Researcher: What surface does this minibinder cover on ATP-dependent dethiobiotin synthetase BioD?

The target sequence is: MKAGYFITGTDTGVGKTIVTSAILRSFIKKGLKVGAMKVIETGCLNKDGILLPSDGMLLRDMAEMNDSLDLITPIKLENPLSPLVASRIEEIEVDIERIFRAFETLQKKYDYLLVEGVGGLMVPLNKEEKKKSMFYFVRDLIKDMGLPVILVTRPTLGTINHTLLTLEALKNKKISVKGYIINFSEPAKNDIAEKTNPQVLKELVDVPCLGILPYLTELNKDKIGETAIKNFDIEALISL

The 67-residue starting binder is: MSEKKRRLARQLRKLMLHMNVFSERFEEQLEKAGGDPEKRKKLIKEYKKIAEAYMDEIRDIIKKLEQ

Predicted starting complex, target first:
Amino acid sequence: MKAGYFITGTDTGVGKTIVTSAILRSFIKKGLKVGAMKVIETGCLNKDGILLPSDGMLLRDMAEMNDSLDLITPIKLENPLSPLVASRIEEIEVDIERIFRAFETLQKKYDYLLVEGVGGLMVPLNKEEKKKSMFYFVRDLIKDMGLPVILVTRPTLGTINHTLLTLEALKNKKISVKGYIINFSEPAKNDIAEKTNPQVLKELVDVPCLGILPYLTELNKDKIGETAIKNFDIEALISL
Amino acid sequence: MSEKKRRLARQLRKLMLHMNVFSERFEEQLEKAGGDPEKRKKLIKEYKKIAEAYMDEIRDIIKKLEQ
Repeated sequence: MKAGYFITGTDTGVGKTIVTSAILRSFIKKGLKVGAMKVIETGCLNKDGILLPSDGMLLRDMAEMNDSLDLITPIKLENPLSPLVASRIEEIEVDIERIFRAFETLQKKYDYLLVEGVGGLMVPLNKEEKKKSMFYFVRDLIKDMGLPVILVTRPTLGTINHTLLTLEALKNKKISVKGYIINFSEPAKNDIAEKTNPQVLKELVDVPCLGILPYLTELNKDKIGETAIKNFDIEALISL
Repeated sequence: MSEKKRRLARQLRKLMLHMNVFSERFEEQLEKAGGDPEKRKKLIKEYKKIAEAYMDEIRDIIKKLEQ
């Protein structure tokens, strides 16, 4: 593996999956050997008692992978809740070792690996048995994987606070940050916040903006890849 | 629009993306199978099951949006 990135967000619903897909398609268009992983998927579809990880399936198809979904999405949960809560309801353990075995397997097969998180950064995955009141968070998983982060954030009011708090939490664990991507998950309102926040973030943060993904009106692989090539700093993403 | 309805609308858009990309993969797999009737039949059967799962979820979201 030449490079790997952990894709996390300032919150749930910021568009981690569409941003990850956009990076994957841009790498495919550049002829790069790239794979993807969705470490934990909550809210999986259930057909006849079988969980279908729709995010994992999307990432597989965007990356044109032939790996089993058990490698791409090692932990599948049906309830659309935090992993800790969903796992307790479903009586399914969030097996961190299984996540790492899948990660190590995929690292050997691809030159680039994009690993997508679940929810935001301070999301509890399980409780550590030997430490009272200690939890294993998404942030801890990122630290233990040793991957630099690509942070997905939104352009709307409140993003400055959420982005700065997330970056501070990453810095406190000495996690490397490659940069951030601003994602429009809804059509641009063009209000004062959306017009000014990208420049204010550039002034306040010491990591680069890797791009702004506009709201996509055409939802297919080719258009997503074209948009990423146009709007992302692809050379930064490829280089270490 | 309420925050619940905005979340459901975003979910619907996401599922439509998933279905579109999944259908593109199916078309590619069907072309690779060529004229082999057993491979084609197996692919179509798998496609129908997964497509139905997506459609069931979309119907559920639309029902919630109407409430």

Modeller: It covers a patch of helices, loops and strands. The binder's first helix lies across target L58 and L219, with charged residues nearby, while its second reaches target L45 and K47. All structures and binding effects here are computed, with nothing measured. Each mutant alters the template, meaning the best design so far.

Researcher: Binder L17 rests against target L58 and L219. Does L17→Y strengthen predicted binding?

Modeller: No, predicted binding gets far weaker, so leucine stays. The mutant cannot be placed reliably on the target, perhaps because tyrosine is too bulky for this nonpolar spot.

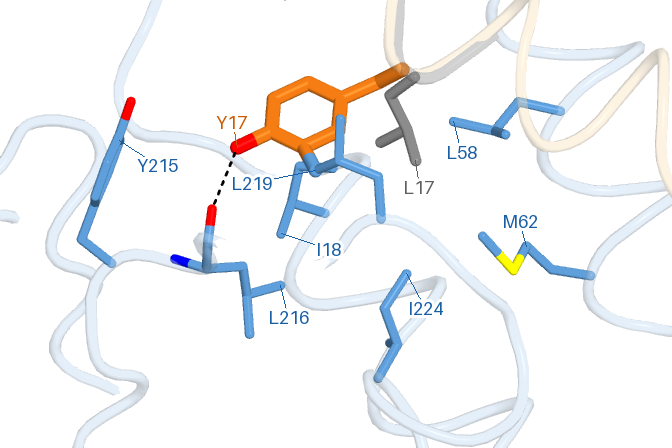
L17→Y near target L58, M62, L219 and I224, with the old side chain gray, the new one orange and target residues blue. Here and below, any dashes link polar atoms that lie close in one sampled model; the text counts only contacts that most of the models share.

Researcher: Binder R13 lies against target Y215 and L219, hydrogen bonding to Y215 and the L216 backbone. Is R13→H expected to enhance or reduce affinity?

Modeller: It is expected to enhance it, and this mutant becomes the template. Histidine gives up the Y215 hydrogen bond, keeps the other contacts and adds packing against L216. A compact ring probably fits this loop more snugly. Binder R10 and K14 also gain contact with target S185 and T17, respectively, while binder R6 trades its salt bridge to target E186 for packing.

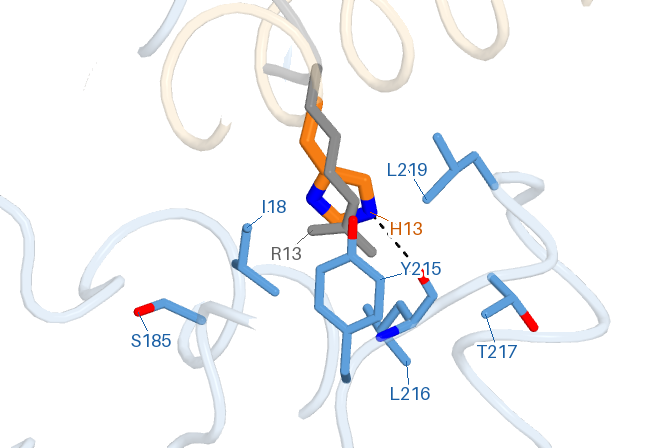
R13→H beside target Y215, L216 and L219.

Researcher: Binder H18 touches target S54 and L58, hydrogen bonding to D55 and the S54 backbone. Does H18→T retain, exceed or fall short of the template's predicted binding?

Modeller: It exceeds it in the prediction, so T18 joins H13 in the template. Threonine keeps the packing without those hydrogen bonds. A smaller, branched side chain may let the helix settle better: although some contacts elsewhere lapse, binder K14 now reaches target I18, binder L17 reaches target I224, and binder E24 bonds to the target's K221 backbone.

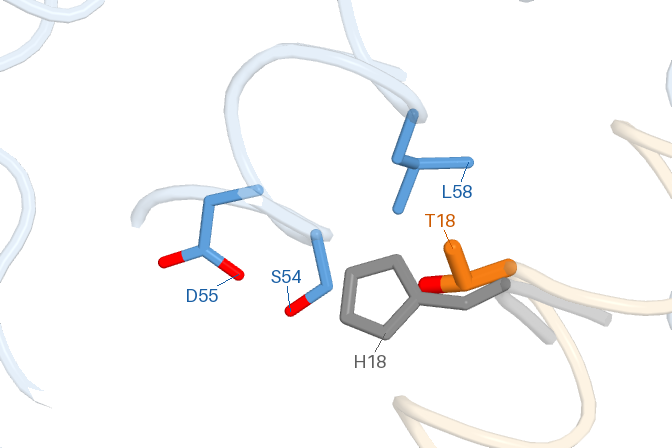
H18→T beside target S54, D55 and L58.

Researcher: Binder Q11 has no consistent contact with the target. Which way does affinity move with Q11→Y?

Modeller: Predicted affinity stays put, and so does the template. Tyrosine only grazes target G43 and L45, probably too lightly to matter.

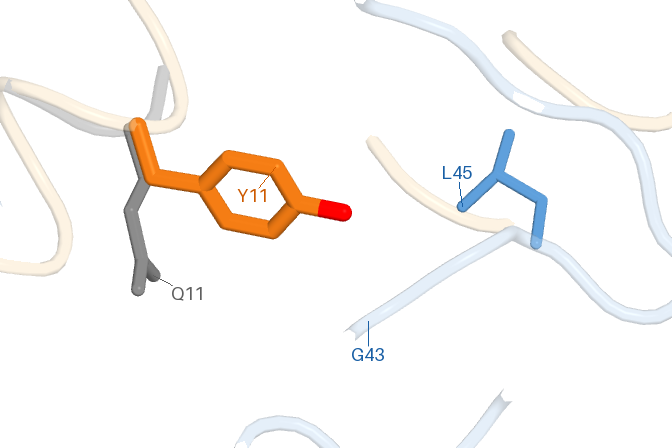
Q11→Y near target G43 and L45.

Researcher: Binder A53, on the second helix, touches target K47. Would A53→V make a stronger or weaker candidate?

Modeller: Neither; it is modelled as about equivalent and is not kept. Valine reaches target L45 and L52 as well as K47, so the wider contact brings no evident benefit.

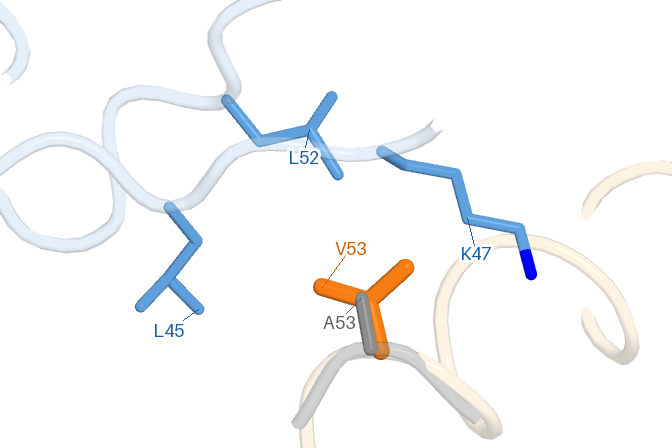
A53→V beside target L45, K47 and L52.

Researcher: Binder F22 leans on target M57. Does F22→Y improve binding?

Modeller: No, it is predicted to be roughly neutral, and phenylalanine stays. Tyrosine also leans on M57, suggesting that the ring does the work and the hydroxyl adds little.

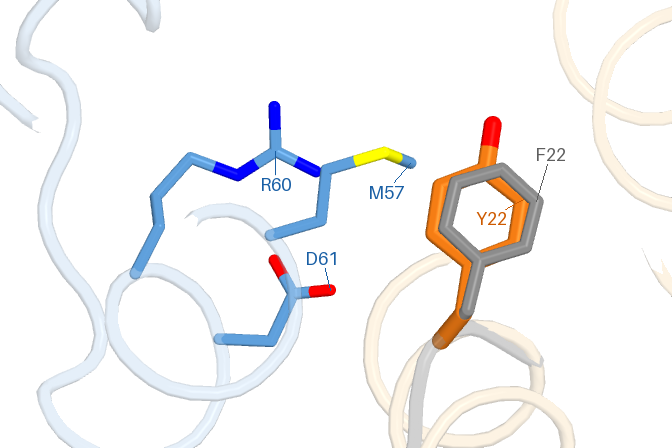
F22→Y near target M57, R60 and D61.

Researcher: Binder M19 makes no lasting target contact. Does M19→L strengthen binding?

Modeller: No, computed binding stays about the same, leaving the template unchanged. Leucine does not engage the target either, which probably explains it.

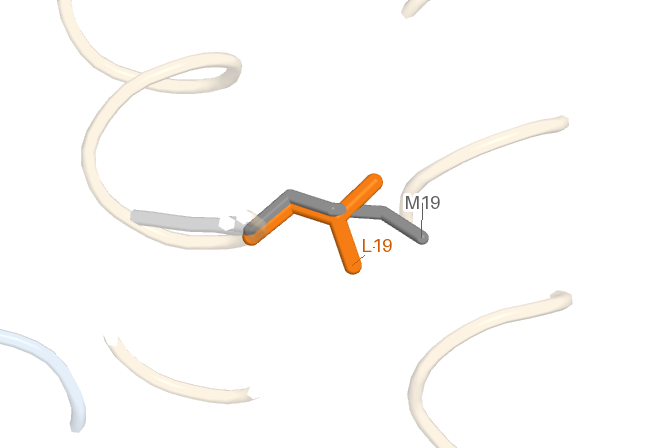
M19→L, with no target residue close enough to show.

Researcher: Back at binder F22, against target M57, is F22→L expected to enhance or reduce affinity?

Modeller: It is expected to reduce it, so F22 remains. Leucine only brushes target M57 and D61. Binder T18 also loses target L58, and binder E24 loses its bond to the target's K221 backbone. Since tyrosine is tolerated, an aromatic ring seems to supply reach and a broad face for methionine that leucine lacks.

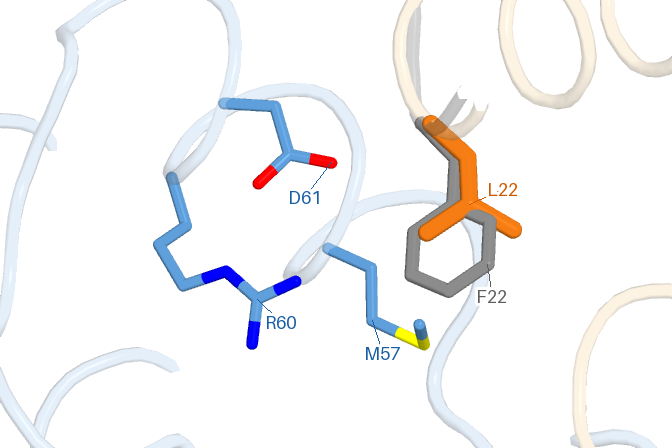
F22→L near target M57, R60 and D61.

Researcher: E66, near the binder's end, has no regular partner on the target. Does E66→Q retain, exceed or fall short of the template's binding?

Modeller: It is predicted to retain it, and is not adopted. Glutamine finds no partner either, so the charge here is probably too remote to count.

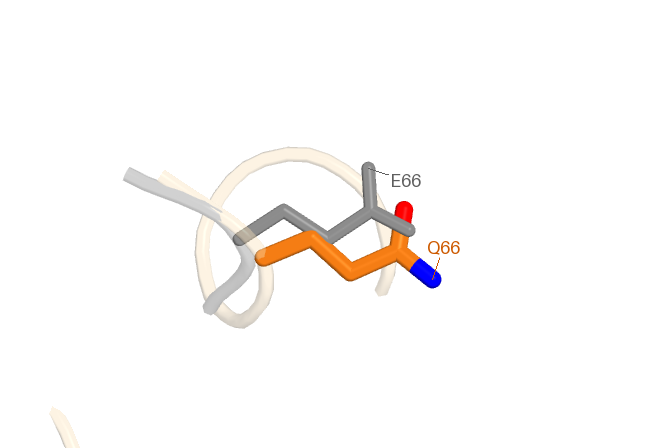
E66→Q, with no target residue near enough to draw.

Researcher: Binder L17 now nestles among target L58, M62, L219 and I224. Which way does affinity move with L17→Y on this template?

Modeller: Sharply downward, by prediction, and leucine again stays. No dependable bound arrangement emerges. The same result in both backgrounds suggests that this hydrophobic pocket cannot accommodate a large ring with a polar tip.

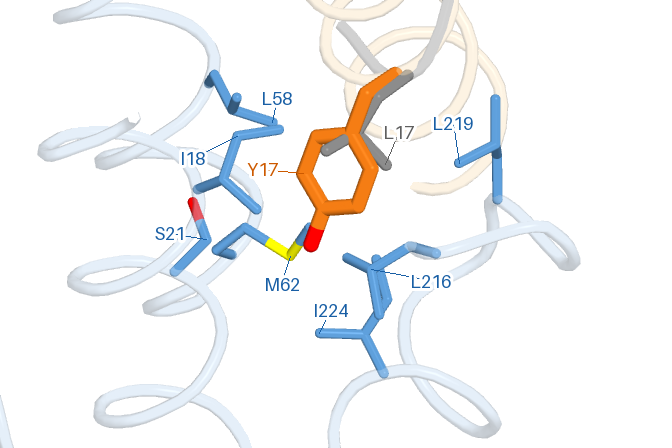
L17→Y overlaid on the earlier design's pose, among target L58, M62, L219 and I224.

Researcher: Binder K49 skims target K47 and I50. Would K49→E make a stronger or weaker candidate?

Modeller: Neither; the predictions put it about level, so K49 stays. Glutamate only skims K47. Opposite charges could attract, but a glancing approach probably gains little in water.

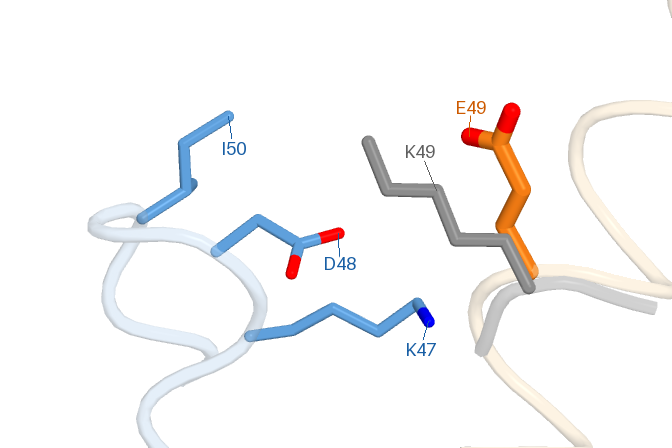
K49→E near target K47, D48 and I50.

Researcher: Binder H13 fits against target Y215, L216 and L219 and bonds to the L216 backbone. Does H13→N improve binding?

Modeller: No, it makes predicted binding worse, and histidine stays. Asparagine hydrogen bonds to Y215 but loses the packing and the backbone bond. Arginine also bonds to Y215 and also trails histidine, so a close fit along the loop appears more valuable than that bond.

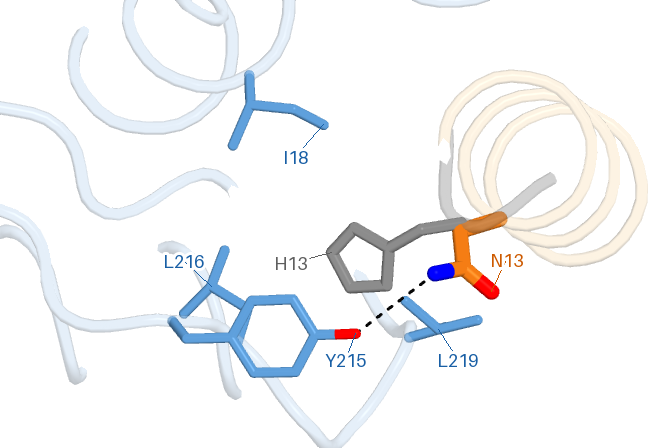
H13→N beside target Y215, L216 and L219.

Researcher: Binder T18 sits against target S54 and L58. Does T18→I strengthen binding?

Modeller: No, modelled binding stays about the same, and threonine remains. Isoleucine touches the same residues, so the hydroxyl seems dispensable. Both side chains branch close to the backbone, a shape that may suit this site better than histidine's ring.

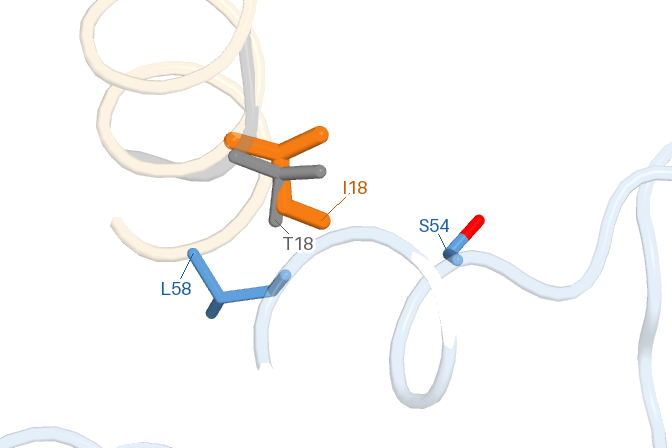
T18→I beside target S54 and L58.

Researcher: Binder M16 just reaches target L219. Is M16→V expected to enhance or reduce affinity?

Modeller: It is expected to do neither, so the template stands. Valine sits more firmly against L219, while binder L17 exchanges target I224 for N220. These small shifts may offset each other.

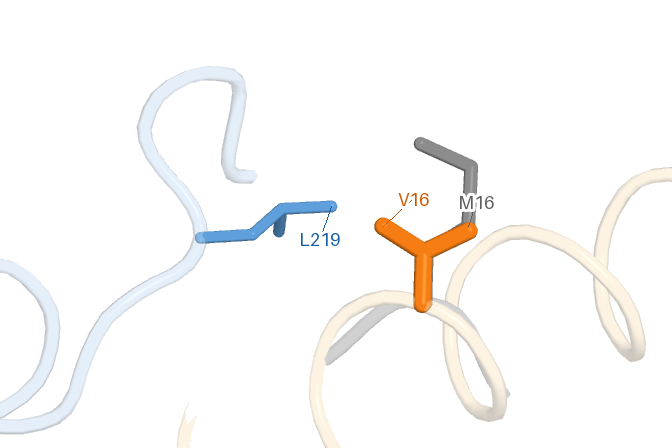
M16→V beside target L219.

Researcher: Binder V21 is tucked among target L58, D61, M62 and K221. Does V21→N retain, exceed or fall short of the template's binding?

Modeller: It falls far short in the prediction, and valine stays. The mutant has no trustworthy placement from which to read contacts. Burying a polar amide against leucine and methionine probably costs it the company of water without adequate replacement hydrogen bonds.

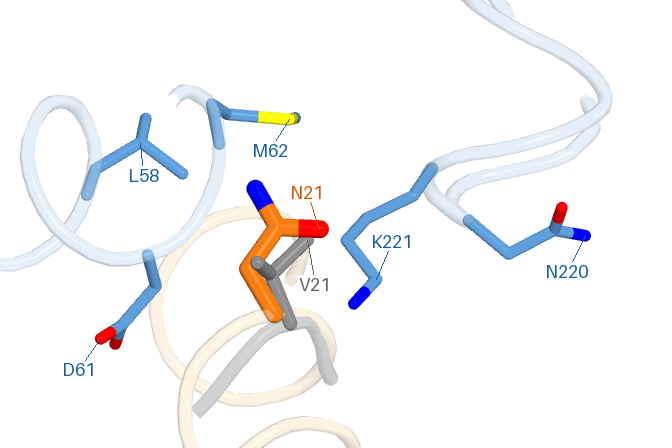
V21→N overlaid on the earlier design's pose, among target L58, D61, M62 and K221.

Researcher: Binder R25 forms a salt bridge with target D61, touches E64, and hydrogen bonds to N66 and the M65 backbone, but lies near the target's positive R60. Which way does affinity move with R25→D?

Modeller: Predicted affinity moves downward, so arginine stays. Aspartate loses that network and puts a negative charge near D61, which likely outweighs any relief from repulsion by R60.

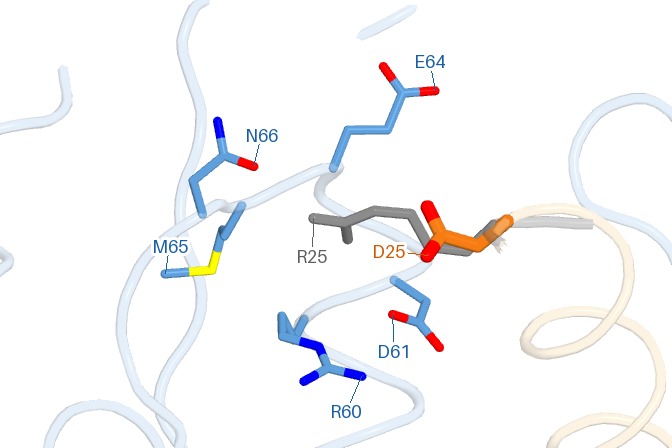
R25→D near target R60, D61, E64, M65 and N66.

Researcher: Which design is best overall?

Modeller: The one carrying R13→H/H18→T. It is predicted to bind far better than the starting design, with a confidently modelled interface.

Its sequence is: MSEKKRRLARQLHKLMLTMNVFSERFEEQLEKAGGDPEKRKKLIKEYKKIAEAYMDEIRDIIKKLEQ

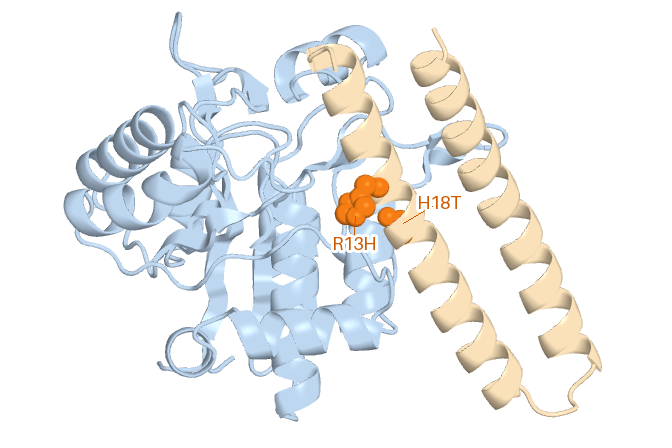
The whole final complex, with the target pale blue, the binder pale orange and the R13→H/H18→T side chains as orange spheres.

Researcher: What does this target want from a binder?

Modeller: The predictions favor a hydrophobic center on the first helix, with binder L17 and V21 against target L58 and M62. Around it, they favor histidine at binder position 13 for the target's Y215 loop, threonine or isoleucine at 18, an aromatic ring at 22 against target M57, and arginine at 25 facing target D61. Salt bridges from binder R10, K14 and E28 and contacts from the second helix complete the modelled interface, though their worth is largely untested.

The substitutions tried at binder positions 11, 16, 19, 49, 53 and 66 make little predicted difference. The predictions disfavor asparagine at 13, leucine at 22 and aspartate at 25, and most strongly, bulky tyrosine at 17 or polar asparagine at 21.